# Shaping a minibinder against ribosomal protein uL22

The starting design is a 67-residue helical minibinder, set against large ribosomal subunit protein uL22 from Phycisphaerae mainly through its first and third helices.

Starting design: SQDDPDEPFYIKIVKRLIELLQEGKTPEEVRAVFKKEVGKMAPKNAAYYFEIERENFEKFVKTILSN

Target: MPYTNVHRGARISPTKVRPVMDLIRSKPIDQADSILRMCKRRAAVYILRALDAARENARSAGDLTSDQMRRLVVSDARVDSGPTMKRFQPKDRGRAHAIKKRTSHITIAVDVK

On binder helix 1, Ile11 rests against target Pro19, Val20 and Leu23, Val14 against target Met38, and Ile18 against target Ile35. On helix 3, Phe60 covers target Ser34, Ile35 and Met38. Beside this largely nonpolar surface runs a positively charged loop carrying target Lys40 and Arg41.

All structures and outcomes here are model predictions, untested by experiment. Each round starts from the best design so far, and residues belong to the binder unless marked as the target's.

## Around target Met38

Would changing Leu17 to Val strengthen the binder's grip?

Prediction: No, it greatly weakens the grip. Leu17, on helix 1, only grazes target Met38, yet with valine the binder has no reliable placement. So light a contact hardly explains the loss; leucine may support the binder's own fold.

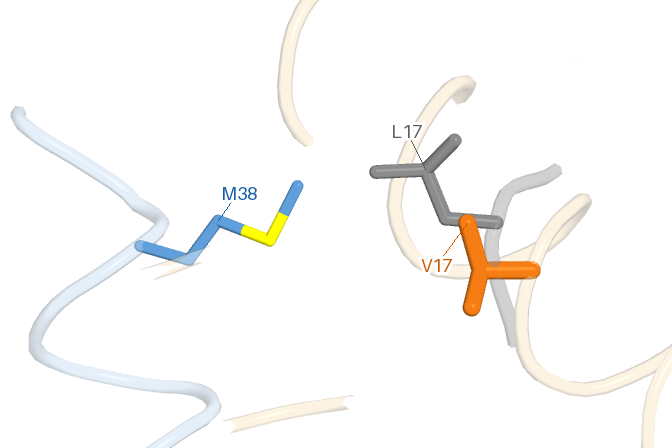
Leu17 to Val beside target Met38, with the old side chain gray, the new one orange and target residues blue. These views use one predicted model apiece and draw its polar contacts as dashes; the text follows the consensus of the predictions, so the two can differ.

Is the Glu53 to Arg variant likely to gain or lose affinity?

Prediction: Likely neither; affinity probably holds. On helix 3, Glu53 forms a salt bridge with target Lys40. Arginine instead hydrogen-bonds to the backbone of target Arg37, Met38 and Cys39, while Val14 loses target Met38. The gains and losses may cancel, and Glu53 stays.

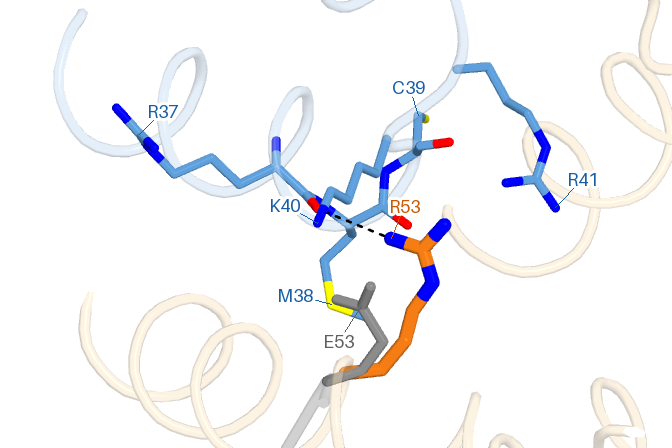
Glu53 to Arg, with target residues Arg37 through Arg41.

How does Leu17 to Glu, together with Phe57 to Ile, look for binding?

Prediction: Poor; binding deteriorates sharply. Phe57, on helix 3, lies against target Met38, which Leu17 brushes, and the variant finds no convincing fit. A charge in these nonpolar surroundings could be costly, as could losing the ring.

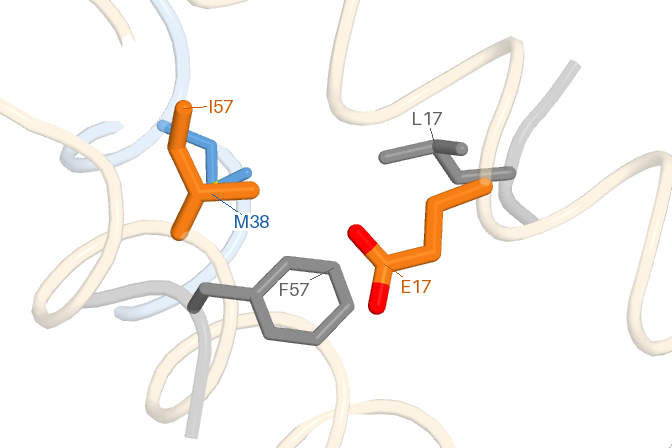
Leu17 to Glu and Phe57 to Ile near target Met38, with the variant overlaid on the earlier design's pose.

## Charged edges and their neighbors

Does changing Arg16 to Glu and Lys59 to Gln impair binding?

Prediction: No, it improves binding, and both changes carry forward. Position 16, on helix 1, has no lasting target contact either way. On helix 3, Lys59 pairs with target Asp33 but sits near the positive target Arg37; glutamine just brushes target Ser34. Shedding positive charge may suit this basic site, though neither change is tested alone.

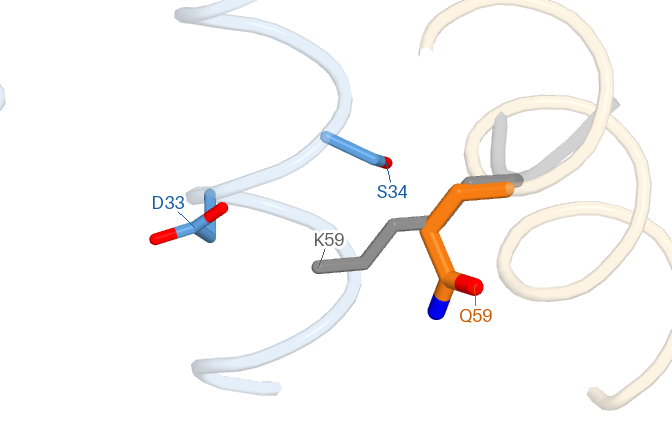
Lys59 to Gln, with target Asp33 and Ser34.

Is Asp3 to Ser, combined with Phe34 to Met, bad news for binding?

Prediction: No, neither good nor bad. Serine drops the light touch of Asp3, in the opening loop, on target Lys16, and methionine on helix 2 meets target Met38 less closely than Phe34. The binder shifts, gaining contacts along helix 1 that may offset those lost with target Arg41. Neither change is kept.

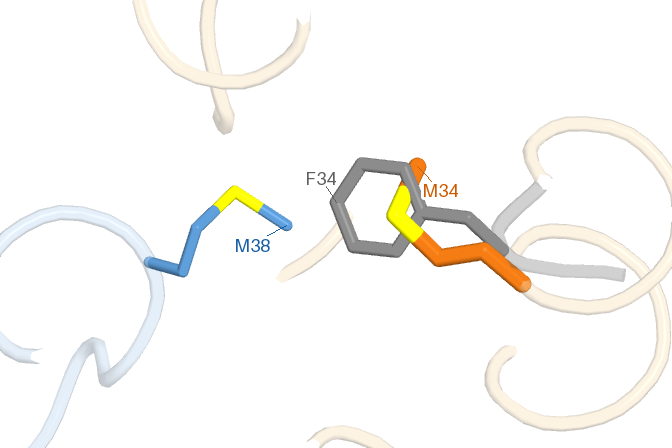
Phe34 to Met beside target Met38.

Is the variant with Asp4 to Lys and Glu7 to Lys worse at binding than the best design so far?

Prediction: Yes, far worse. Asp4, in the loop, forms a salt bridge with target Arg41, and Glu7, on helix 1, lies against target Lys16 and Arg41. With two lysines no dependable complex emerges, plausibly because repulsion replaces attraction.

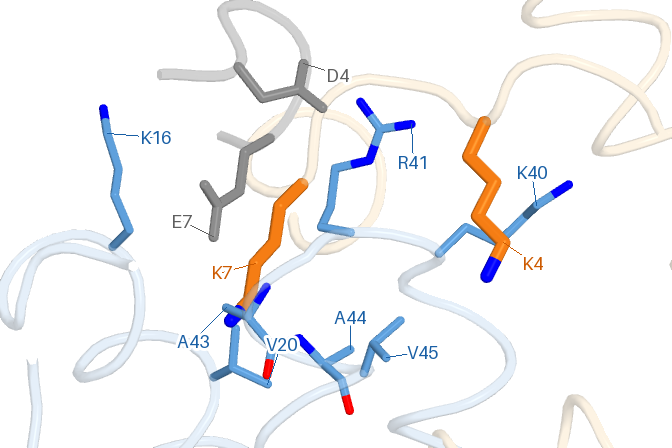
Asp4 to Lys and Glu7 to Lys, overlaid on the earlier design's pose, near target Lys16, Lys40, Arg41 and Ala43.

Would changing Tyr10 to His strengthen the grip on the target?

Prediction: Yes, it strengthens binding, and His10 is kept. Tyr10, on helix 1, leans on target Arg41; histidine holds that contact and adds target Cys39. Elsewhere, Tyr48 gains a hydrogen bond to the backbone of target Lys40, and Ile52 settles onto target Met38 as Phe57 eases away. The smaller ring may let the target loop seat better.

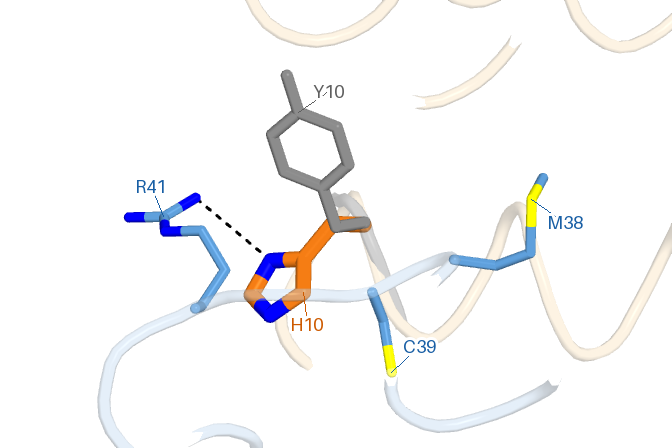
Tyr10 to His, with target Met38, Cys39 and Arg41.

## Where helices 1 and 3 meet the target

Is a variant with Ile18 to Val and Phe57 to Arg likely to gain or lose affinity?

Prediction: Likely to lose a great deal. Ile18 rests on target Ile35 and Phe57 now only skims target Met38; the variant cannot be placed with confidence. Shortening the first side chain or charging the second could disrupt nonpolar packing.

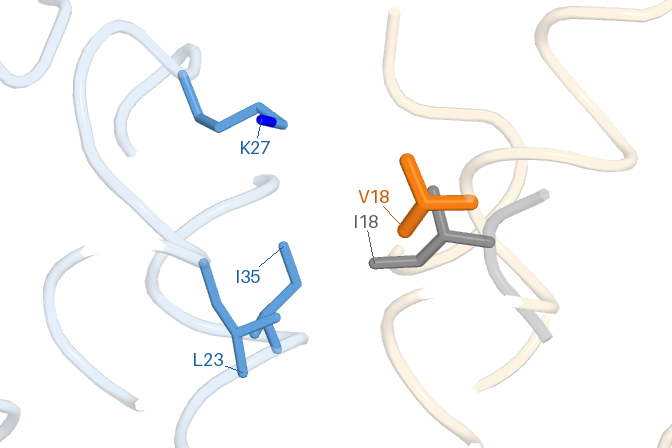
Ile18 to Val, with target Leu23, Lys27 and Ile35.

How do Leu17 to Trp and Ile52 to Tyr look for binding?

Prediction: Poor; binding falls steeply. Tryptophan meets target Met38 more fully, while tyrosine at 52, on helix 3, trades that residue for target Lys40. Val14 also loses target Met38, and Tyr48 its backbone hydrogen bond. Despite new contacts with target Lys40, the larger rings seem to displace a better arrangement.

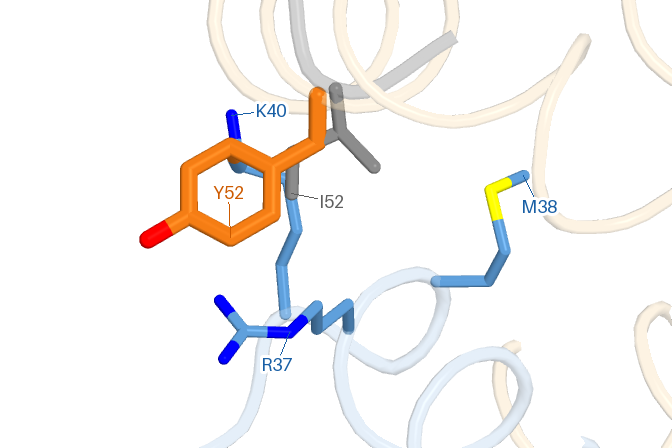
Ile52 to Tyr, with target Arg37, Met38 and Lys40.

Does changing Tyr48 to Phe and Phe60 to Leu impair binding?

Prediction: Yes, severely, and no clear bound position remains. On helix 3, phenylalanine lacks the hydroxyl that Tyr48 can offer the backbone of target Lys40, and leucine has less surface than Phe60 for covering target Ser34, Ile35 and Met38. Either loss could be responsible.

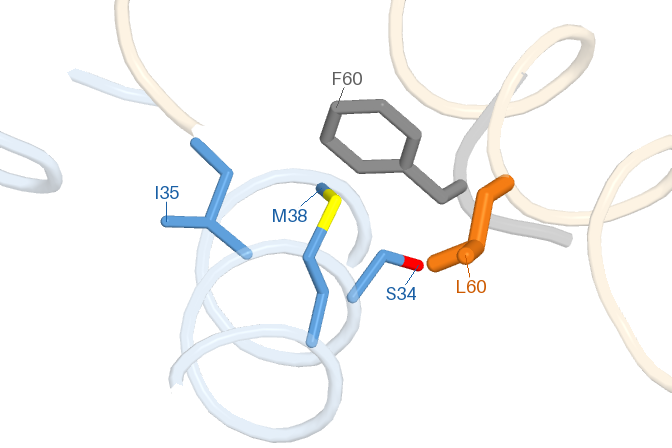
Phe60 to Leu, with target Ser34, Ile35 and Met38.

Are Tyr48 to Trp and Tyr49 to Arg, made together, bad news for binding?

Prediction: Yes, very bad news. Tyr48 hydrogen-bonds to the backbone of target Lys40, and Tyr49 to target Arg41. Neither replacement keeps a stable contact, and Asn56 stops resting on target Arg37. Tryptophan may fit poorly, and the positive loop may repel arginine.

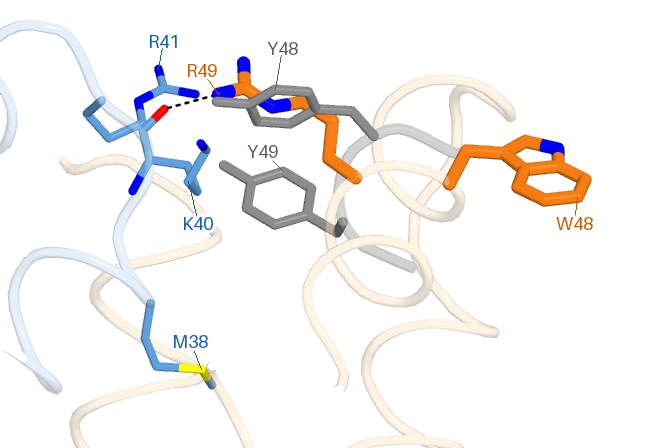
Tyr48 to Trp and Tyr49 to Arg, with target Met38, Lys40 and Arg41.

Does a variant with Val14 to Trp and Ile64 to Trp bind worse than the best design so far?

Prediction: Yes, much worse. Val14 fits against target Met38 and Cys39, and Ile64, late in helix 3, against target Gln31 and Ile35. The variant has no trustworthy docking position, suggesting too much bulk at one or both sites.

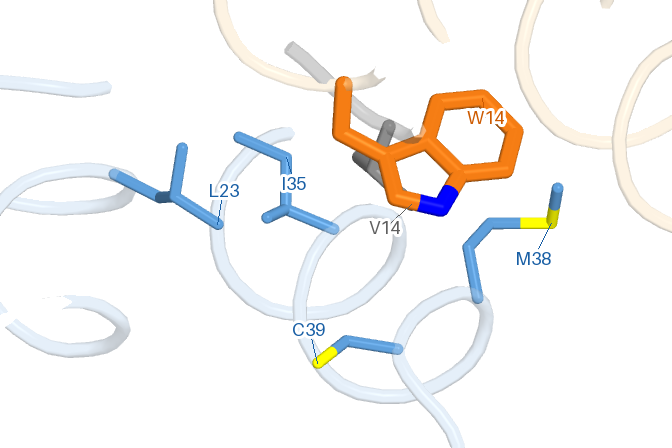
Val14 to Trp, with target Leu23, Ile35, Met38 and Cys39.

Would changing Glu53 to Phe tighten the binder's hold?

Prediction: No, binding stays roughly where it was. Glu53 has no persistent target contact by this round, and phenylalanine adds one with target Met38 to no evident benefit. As with arginine, the position appears tolerant. Glu53 remains.

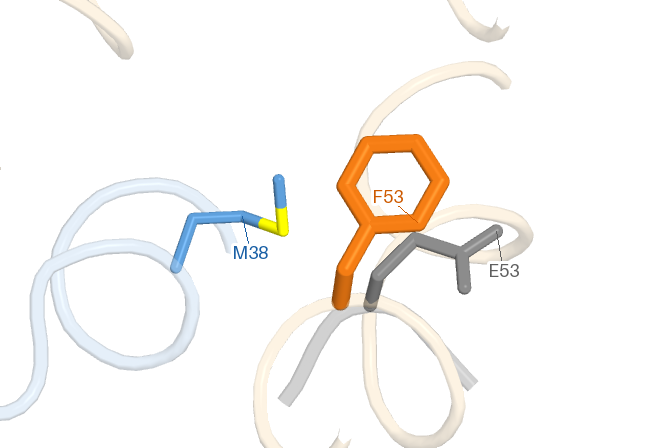
Glu53 to Phe beside target Met38.

Is Ile64 to Trp, on its own, likely to raise or lower affinity?

Prediction: Likely to lower it greatly. Tryptophan keeps target Gln31 but exchanges target Ile35 for Lys27. Distant contacts rearrange too: Ile11 leaves target Val20, Ile52 leaves target Met38, and Tyr48 loses its hydrogen bond. Bulk at this end may unsettle the whole interface.

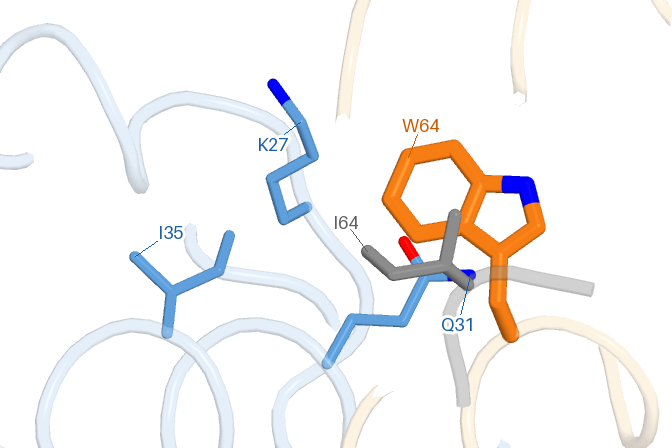
Ile64 to Trp, with target Lys27, Gln31 and Ile35.

How does Val14 to Ala, paired with Phe57 to Met, look for binding?

Prediction: Poor; binding deteriorates badly, leaving the binder's placement uncertain. Alanine may underfill the space Val14 occupies against target Met38 and Cys39. Phe57 scarcely reaches target Met38, so any cost of replacing it might arise within the binder.

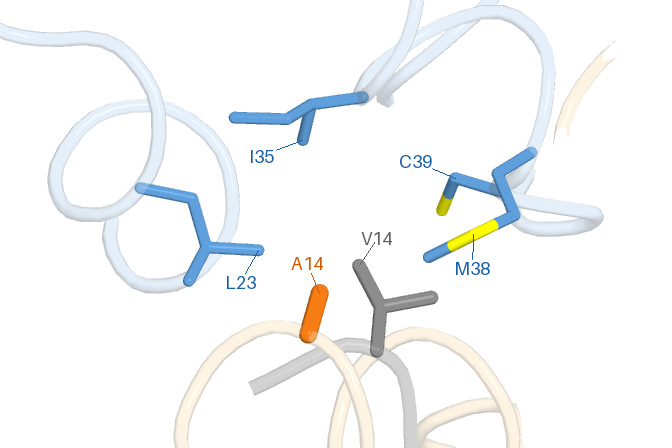
Val14 to Ala, with target Leu23, Ile35, Met38 and Cys39.

Does changing Asn56 to Gly and Phe57 to Val impair binding?

Prediction: Yes, heavily. Asn56 lies against target Arg37 and Met38, with Phe57 at the fringe, and the variant yields no reliable complex. Glycine removes a contacting side chain, and both replacements are relatively poor helix formers, so helix 3 may suffer.

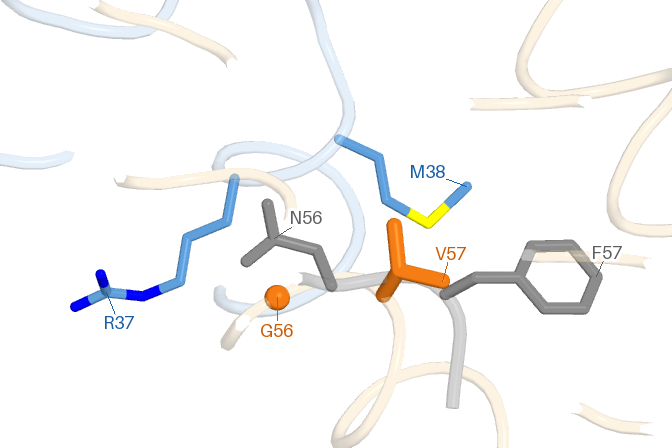
Asn56 to Gly and Phe57 to Val, with target Arg37 and Met38.

Is Tyr49 to Glu, along with Ile52 to Gln, bad news for binding?

Prediction: Yes, it is bad news. Position 49 loses its hydrogen bond to target Arg41, and position 52 its nonpolar contact with target Met38. Neither new side chain engages the target steadily, and a restored salt bridge from Glu53 to target Lys40 apparently cannot compensate.

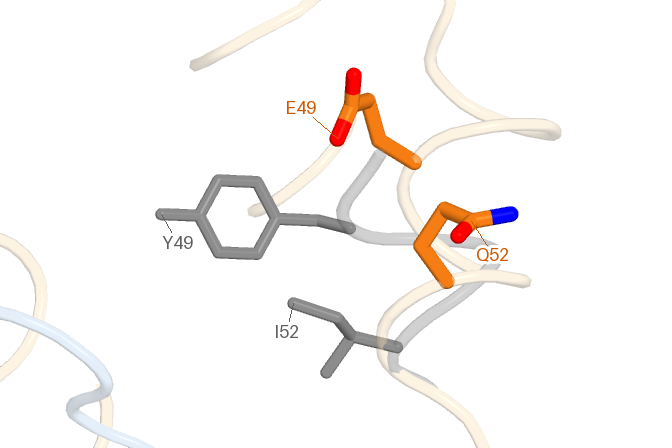
Tyr49 to Glu and Ile52 to Gln, with the old binder overlaid on the new pose.

## Around target Pro19 and Val20

Is the variant with Ile11 to Val and Phe34 to Tyr worse at binding than the best design so far?

Prediction: No, it is better, and both changes are kept. Val11 still touches target Pro19 and Val20, and Tyr34 still meets target Met38. Glu7 gains a hydrogen bond to the backbone of target Ala43, while His10 leaves target Cys39. Helix 1 may seat more comfortably, but the credit belongs to the pair.

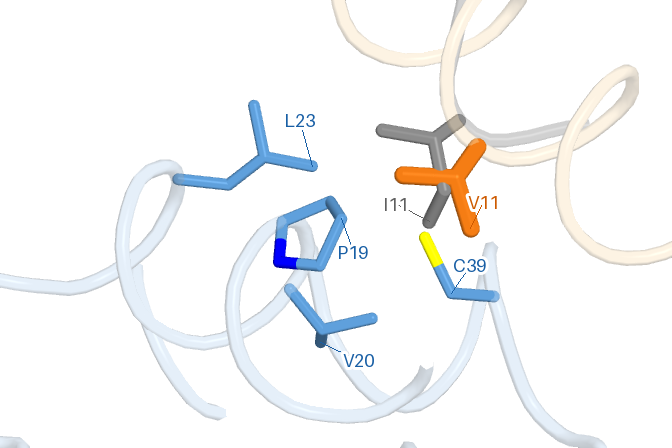
Ile11 to Val, with target Pro19, Val20, Leu23 and Cys39.

Would changing Val11 to Met strengthen the grip?

Prediction: No, it weakens the grip. Methionine keeps target Pro19 and Val20 and also reaches target Leu23 and Cys39, but Glu7 loses its bond to target Ala43 and Val14 leaves target Met38. The longer side chain may nudge helix 1 out of place.

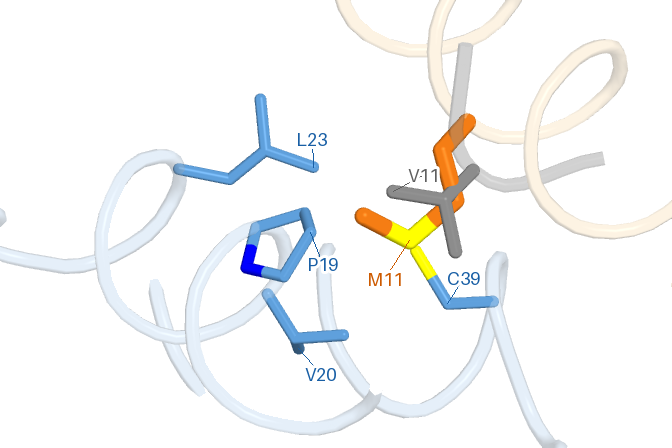
Val11 to Met, with target Pro19, Val20, Leu23 and Cys39.

## The whole interface

The best design overall carries Tyr10 to His, Ile11 to Val, Arg16 to Glu, Phe34 to Tyr and Lys59 to Gln. It is predicted to bind far better than the starting design, with a confidently modelled interface.

Final design: SQDDPDEPFHVKIVKELIELLQEGKTPEEVRAVYKKEVGKMAPKNAAYYFEIERENFEQFVKTILSN

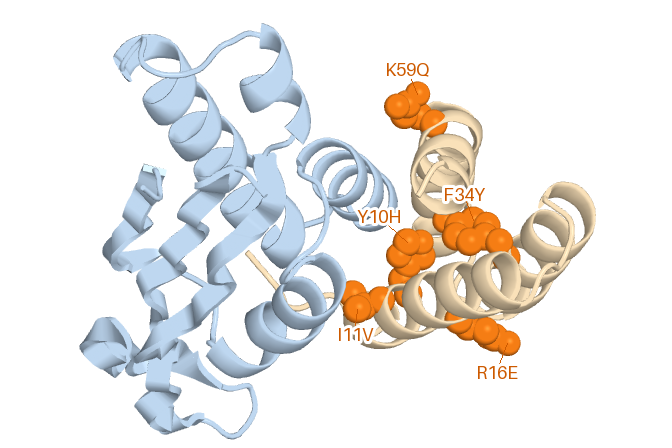
The final complex, with the target pale blue, the binder pale orange and side chains that differ from the start as orange spheres.

What does this target want from a binder?

The predictions favor a closely fitted, mostly nonpolar center. Val11 covers target Pro19 and Val20; Val14, Tyr34, Ile52 and Phe60 surround target Met38; and Ile18, Phe60 and Ile64 meet target Ile35. Alongside, the polar Asn56 and Thr63 hydrogen-bond to the target helix.

At the basic edge, they favor acidic and hydrogen-bonding partners: Asp4, Glu7 and His10 by target Arg41, and tyrosines at 48 and 49 along the target loop. Less positive charge at 16 and 59, taken together, also helps in the models, while position 53 accepts quite different side chains.

They disfavor lysines at 4 and 7 together, methionine at 11 and tryptophan at 64. They also counsel keeping Leu17 and Phe57 despite their light target contacts: every variant replacing either is predicted to bind far worse, although Phe57 is never changed alone.